# Designing an antibody Fv against a charged helical face of a J domain

The site on this J domain-containing protein from Sphingomonadaceae posed a problem of mixed chemistry. Its mostly helical surface set arginines and aspartates close together, among serines and exposed tyrosine, isoleucine and leucine side chains. A binder had to cover the nonpolar patches while accommodating charges of both signs.

Target sequence: MIKLIFFGALLYALYYYGKRYIAVPGTMGKSEAAKLLGLSSDASSYAVIDAHRRLITKVHPDAGGSVELASRINQARDVMLRP

Starting Fv: VH: QVQLVQSGAEVKKPGSSVKVSCKASGGSSDDDIYSWVRQAPGQGLEWMGWIIPRYDLTNYAQKFQGRVIITADESSNTAYMELNSLKSEDTAVYYCAKEESSPKLVGGGSEPEINIIWGQGTMVTVSS VL: DIVLTQTPLSLPVSLGDQASISCRSSQSLLDSDGNTYFHWYLQKPGQSPKLLIYKVSNRASGVPDRFSGSGSGTDFTLKISRVEAEDLGVYFCSQIGDKPPGTFGAGTKLELK

Backbone model:
């Protein structure tokens, strides 16, 4: 029950941010990326990979998400792992 | 399904270098992680380092820092480990291991399945 | 470095016995994301290690239910409810997060009495 509410709130947050930042690739900062992944800004590389793996399966268009949401989650991973 | 095939055994002299390859069959993913682990004869496992090929992001055990270089070539789906300034105590079997996430082979978990596949190992013998 | 201490180092059993292997970490393996990147491997003689349990308690694909993992923080346990001949070999615990370096326990040899 709590997991569904958490994911629902996360998906809403991703939709909300997507509407505000539509088509602005490459502007995401580490703080925003960490928030999208549900992590702290100093999260470990393994934590980033693990969080992305969990989220991408939930936001994929086939799971009721969207290409835009999936793209934002991929971007968040890239920002967090970029040197 | 996925297999890691490593390059063949090598005999090296002290002070030389070795480069072991590890080719993965099957597709690659942006979140793939390759680790290198060695096992001296009759000993346990010793972690050397890892790479996330997508980001060329490496992490090395302090013991090997400065002697090990881990690289990957995404186009050939191959990871490499180069160990320099070889000593006799570097005689070991060198393993690569690939950590990947499977799209749900679902028994009913809501989480992606993690898979860690090991190569067959490469014996490196360092002797005079 | 995080030290993983396995006990026992040798575990003689009869087929059908229950077996329990302990691994203690020198510091907590609880990551800031609430996960624990702690795994169990089995290495059979002459073979590469194979993953048994990932992230404390999740069985890898193809691993029988007689294997179970548990624990948190610094103390972890692998249990085999009924040992079969194919289970013999050396069991390693590991932590391979990005808290360098990744480390392994010394191994526990599961062998026939």

All structures and binding effects here were computed, as judgments of a modelled interface, and none was measured. Numbering runs sequentially along each chain, and antibody residues are labelled heavy or light. Each variant was compared with the parent, the best design up to that point.

In the starting model, heavy Asp30 paired with target Arg77, and heavy Asp31 and Glu99 with target Arg53. Both chains surrounded target Tyr46, while light Asn35, Tyr37 and Lys55 met target Asp50.

## 1. Light I96T

The light I96T swap in CDR-L3 was predicted to be beneficial and was carried forward. Threonine rested against target Tyr46 as isoleucine had, and heavy Glu99 gained packing against target Arg53. A smaller, more polar branched side chain may have suited the tyrosine's surroundings, but the contacts offered no clear explanation.

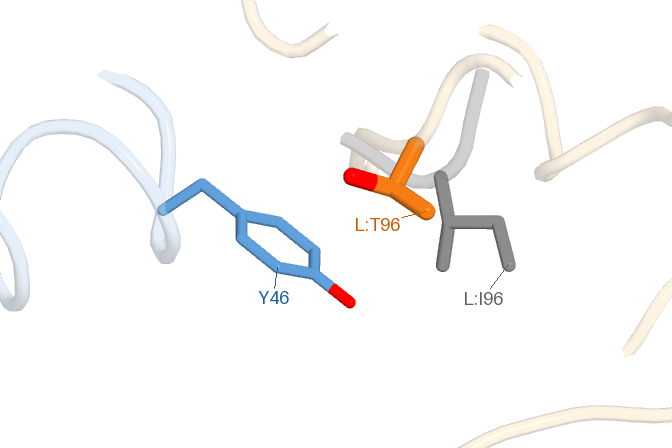
Light I96T beside target Tyr46, with the old side chain in gray, the new one in orange and the target in blue. Only one of the repeated predictions is pictured each time, with dashes for its possible hydrogen bonds; the discussion ignores those that don't recur across predictions.

## 2. Heavy L57K/S101W

Together, heavy L57K/S101W were predicted to be beneficial, and this variant became the parent. In CDR-H2, heavy Leu57 had only grazed target Ser45 and Leu81, whereas lysine hydrogen-bonded to that serine. In CDR-H3, heavy Trp101 kept the contact with target Arg53 and extended it to Ile56 and Thr57, as a broad indole ring can.

Heavy Asp30 also settled against target Arg77, although heavy Asp31 lost its backbone hydrogen bond to target Arg53 and heavy Ile52 eased away from target Ile49. Either swap, or both, could have supplied the gain.

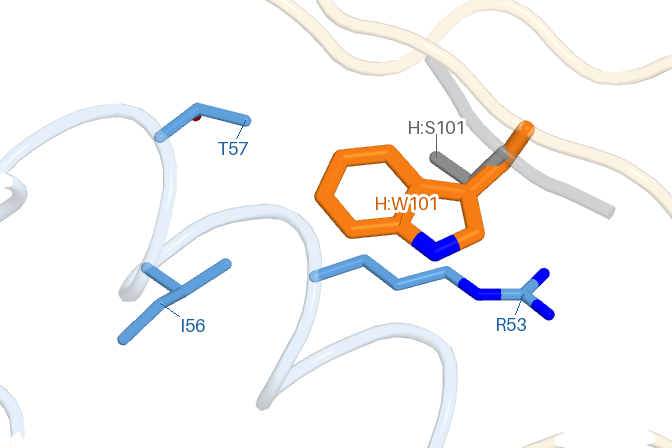
Heavy S101W with target Arg53, Ile56 and Thr57.

## 3. Heavy E99M

Heavy E99M in CDR-H3 was predicted to be neutral, so the parent stayed. Glutamate had formed a salt bridge with target Arg53, while methionine lay against target Tyr46 instead. Heavy Ser29 picked up a hydrogen bond to target Arg53 and heavy Asp31 a salt bridge to target Arg77, but heavy Trp101 left target Ile56 and Thr57. These gains and losses may have cancelled.

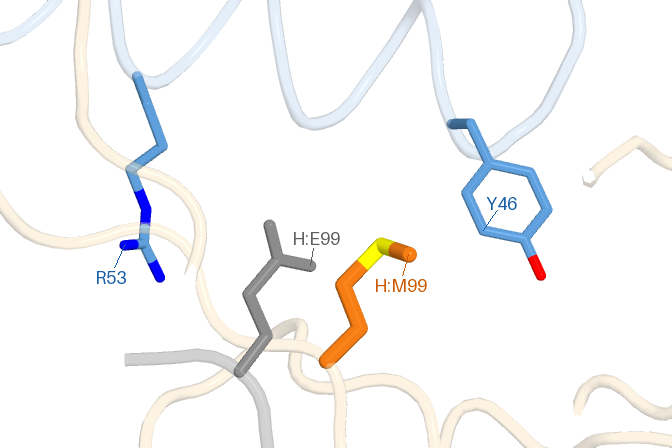
Heavy E99M with target Tyr46 and Arg53.

## 4. Heavy I52T

The prediction for heavy I52T in CDR-H2 was deleterious, and the swap was dropped. Isoleucine had only brushed target Ser45 and Ile49, and threonine made no lasting contact. A salt bridge between heavy Glu111 and target Lys58 also disappeared. The isoleucine's nonpolar bulk may have supported neighboring side chains, since its own faint contacts hardly explained the cost.

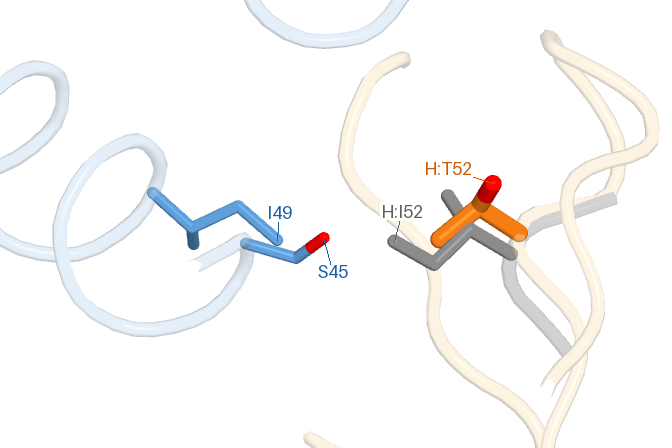
Heavy I52T with target Ser45 and Ile49.

## 5. Heavy K57L/light N35D

Combining heavy K57L with light N35D was predicted to be deleterious, and neither was kept. Restoring leucine removed the hydrogen bond to target Ser45. In CDR-L1, light Asn35 had hydrogen-bonded to target Asp50, and aspartate put a negative charge beside that carboxylate. Its new salt bridge to target Arg54, and a hydrogen bond from light Tyr37 to target Asp50, apparently did not compensate. The cost could not be assigned to either swap alone.

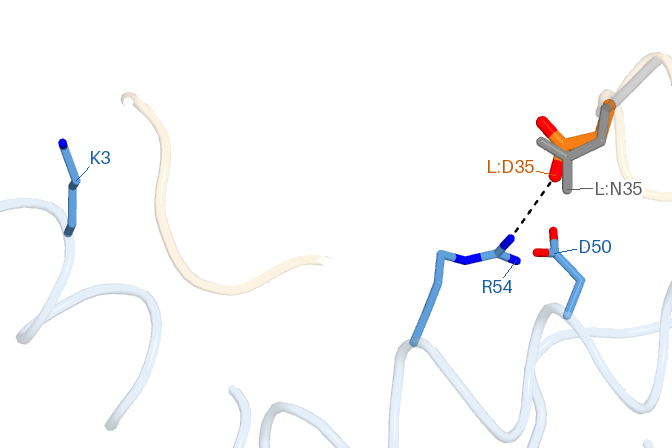
Light N35D with target Lys3, Asp50 and Arg54.

## 6. Heavy D31S

Heavy D31S in CDR-H1 was predicted to be neutral and was not adopted. Aspartate had touched target Ile49 and formed a salt bridge with target Arg53, whereas serine merely skimmed target Ile49 and Arg77. The bridge seemed dispensable, perhaps because heavy Glu99 still paired with the same arginine.

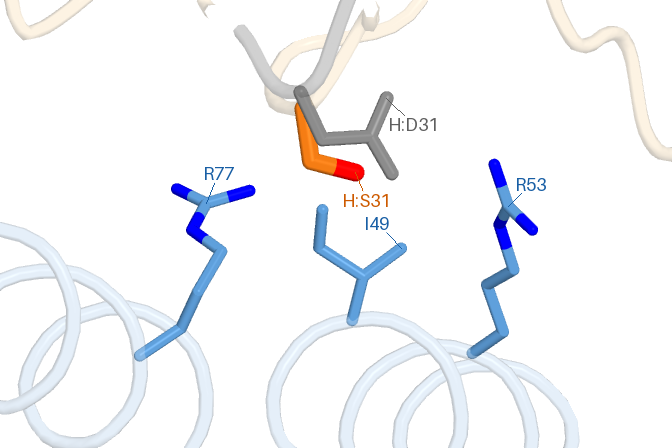
Heavy D31S with target Ile49, Arg53 and Arg77.

## 7. Heavy K57W/P112Y

The heavy K57W/P112Y variant was predicted to be strongly deleterious and was discarded. Tryptophan gave up the hydrogen bond to target Ser45 and lay across target Asp78, Leu81, Arg82 and Pro83. In CDR-H3, tyrosine kept proline's contacts with target Arg53 and Arg54, lost target Thr57 and hydrogen-bonded to target Asp50.

Meanwhile, heavy Asp30 lost both its packing and its salt bridge with target Arg77, and heavy Asp31 left target Ile49. The large rings may have shifted the fit, or removing proline may have altered the loop, but the pair did not separate these possibilities.

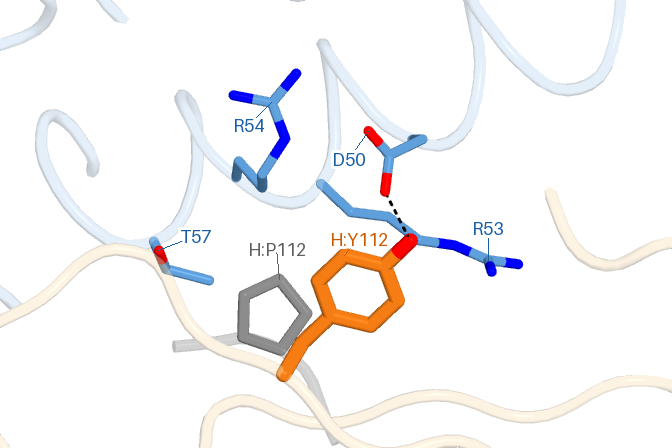
Heavy P112Y with target Asp50, Arg53, Arg54 and Thr57.

## 8. Heavy Y55I

A neutral effect was predicted for heavy Y55I in CDR-H2, leaving the parent unchanged. Isoleucine could not make tyrosine's hydrogen bonds to target Arg77 and Asp78, but it still covered target Leu81 and Arg82. Heavy Ile52 gained contact with target Leu81, and heavy Lys57 hydrogen-bonded to that residue's backbone, which may have offset the loss.

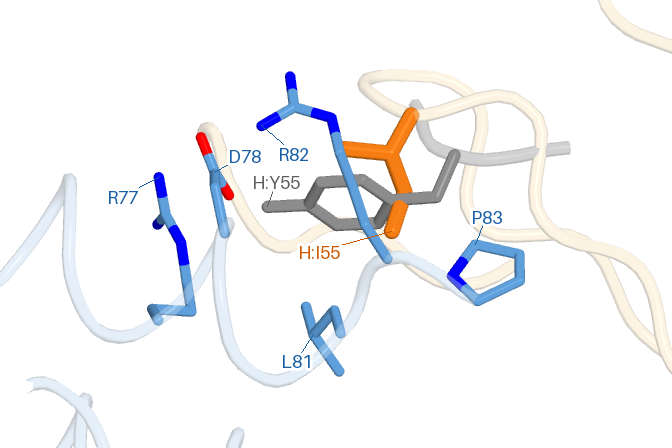
Heavy Y55I with target Arg77, Asp78, Leu81, Arg82 and Pro83.

## 9. Heavy W101D

Heavy W101D was predicted to be neutral, and tryptophan stayed. Aspartate surrendered the contacts with target Ile56 and Thr57 but remained against target Arg53 and added a salt bridge to it. Charge pairing and broad packing thus appeared to be comparable options at this position.

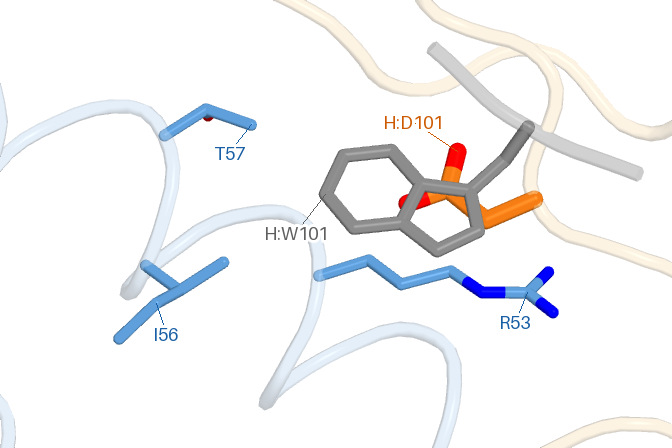
Heavy W101D with target Arg53, Ile56 and Thr57.

## 10. Heavy I33V

Shortening a CDR-H1 side chain through heavy I33V was predicted to be neutral, and the swap was not retained. A glancing contact with target Tyr46 gave way to an equally faint one with target Ile49. Nothing changed elsewhere, suggesting that the extra carbon contributed little.

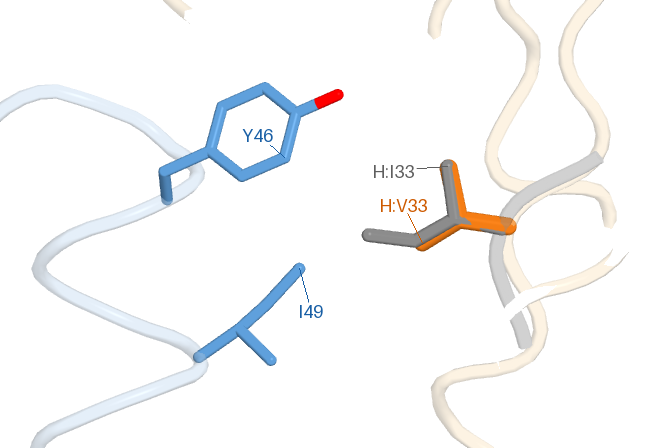
Heavy I33V with target Tyr46 and Ile49.

## 11. Heavy K57S/P112I

Heavy K57S/P112I was predicted to be deleterious and was set aside. The short serine lacked lysine's hydrogen bond to target Ser45 and only grazed target Leu81 and Pro83. Heavy Ile112 stayed against target Arg53 and Arg54, while contact with target Thr57 passed to heavy Pro103. Target Lys58 lost its backbone hydrogen bond with heavy Ser110 and its salt bridge with heavy Glu111. The missing lysine, a rearranged CDR-H3 or both could have been responsible.

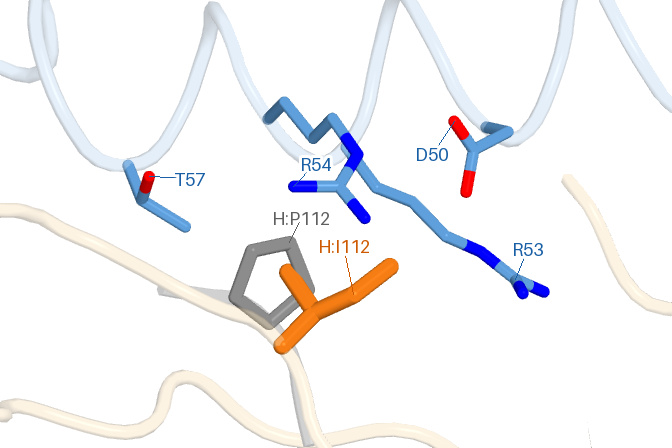
Heavy P112I with target Asp50, Arg53, Arg54 and Thr57.

## 12. Heavy K57I

On its own, heavy K57I was predicted to be deleterious, so lysine remained. Isoleucine traded the hydrogen bond to target Ser45 for nonpolar contact with target Leu81, and heavy Trp50 also lost touch with that serine. This swap isolated the position and suggested that a long hydrogen-bond donor suited it, consistent with the paired variants carrying leucine, tryptophan or serine there.

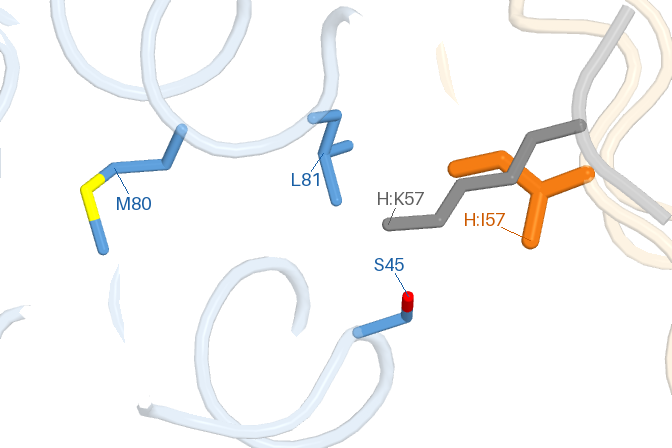
Heavy K57I with target Ser45, Met80 and Leu81.

## 13. Light Y37F

Light Y37F in CDR-L1 was predicted to be beneficial and entered the parent. Without its hydroxyl, the ring still lay against target Tyr46, Ala47 and Asp50. The main change involved light Asp33, which left target Ala47 and the like charge of target Asp50, touched target Leu39 and hydrogen-bonded to the side chain and backbone of target Ser40. The benefit may therefore have been indirect, through a better-placed loop.

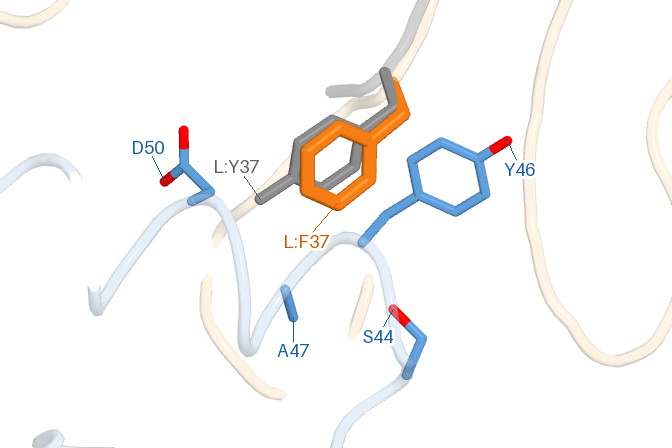
Light Y37F with target Ser44, Tyr46, Ala47 and Asp50.

## 14. Light D33E/T96G

The light D33E/T96G pair was predicted to be neutral and was not carried forward. Glutamate preserved the hydrogen bonds to target Ser40 and reached target Ala43 and Ala47, but approached the negative charge of target Asp42. Glycine gave up most of threonine's contact with target Tyr46, which light Asp98 now touched. The swaps may each have mattered little, or they may have offset one another.

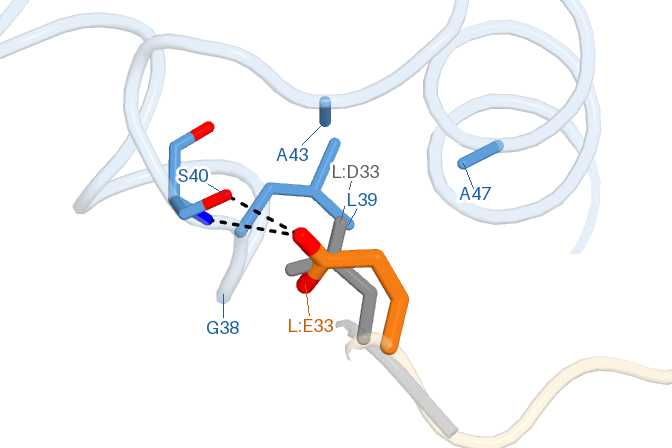
Light D33E with target Gly38, Leu39, Ser40, Ala43 and Ala47.

## 15. Heavy P112Q/light P101A

For heavy P112Q with light P101A, the prediction was neutral, and the parent stood. Glutamine kept contact with target Arg53 but not Arg54, and heavy Ile114 came away from target Arg53. Light position 101, in CDR-L3, had no persistent target contact as either proline or alanine. Neither proline appeared essential, at least in this combination.

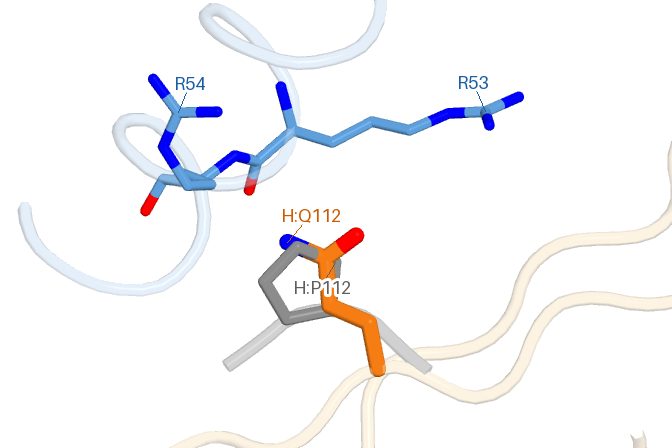
Heavy P112Q with target Arg53 and Arg54.

## The resulting design

The best design was variant 13, carrying heavy L57K/S101W and light Y37F/I96T. It was predicted to be a large improvement on the start, although confidence in its modelled interface was only moderate.

Final Fv: VH: QVQLVQSGAEVKKPGSSVKVSCKASGGSSDDDIYSWVRQAPGQGLEWMGWIIPRYDKTNYAQKFQGRVIITADESSNTAYMELNSLKSEDTAVYYCAKEEWSPKLVGGGSEPEINIIWGQGTMVTVSS VL: DIVLTQTPLSLPVSLGDQASISCRSSQSLLDSDGNTFFHWYLQKPGQSPKLLIYKVSNRASGVPDRFSGSGSGTDFTLKISRVEAEDLGVYFCSQTGDKPPGTFGAGTKLELK

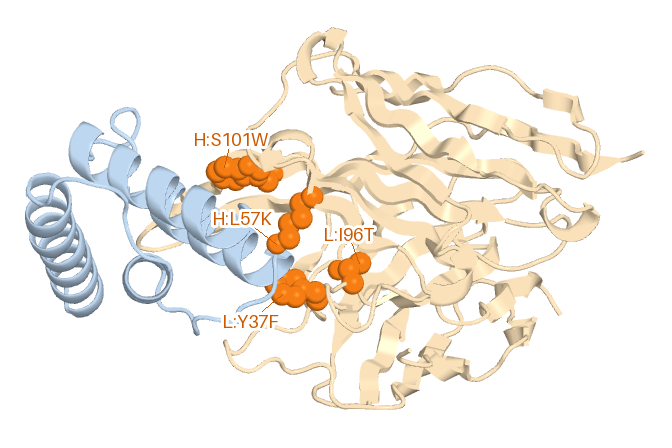
The whole final complex, with the target in pale blue, the binder in pale orange and side chains that differ from the start as orange spheres.

## What this target wants from a binder

The predictions favored lysine at heavy 57, within hydrogen-bonding reach of target Ser45. Around target Tyr46, they preferred phenylalanine to tyrosine at light 37 and threonine to isoleucine at light 96. They also favored nonpolar isoleucine over threonine at heavy 52, despite its sparse contacts.

Opposite charges carried much of the remaining modelled interface. Heavy Asp30 met target Arg77, heavy Asp31 and Glu99 met target Arg53, heavy Glu111 met target Arg54, heavy Arg54 met target Asp78, and light Lys55 met target Asp50. Either acidic partner of target Arg53 could be replaced singly. Heavy 101 accepted tryptophan or aspartate, heavy 55 tyrosine or isoleucine, and heavy 33 isoleucine or valine.

The predictions argued against nonpolar or short replacements for heavy Lys57. With less certainty, because the evidence came from paired swaps, they disfavored an acid at light 35 beside target Asp50 and large aromatics at heavy 57 and 112 together.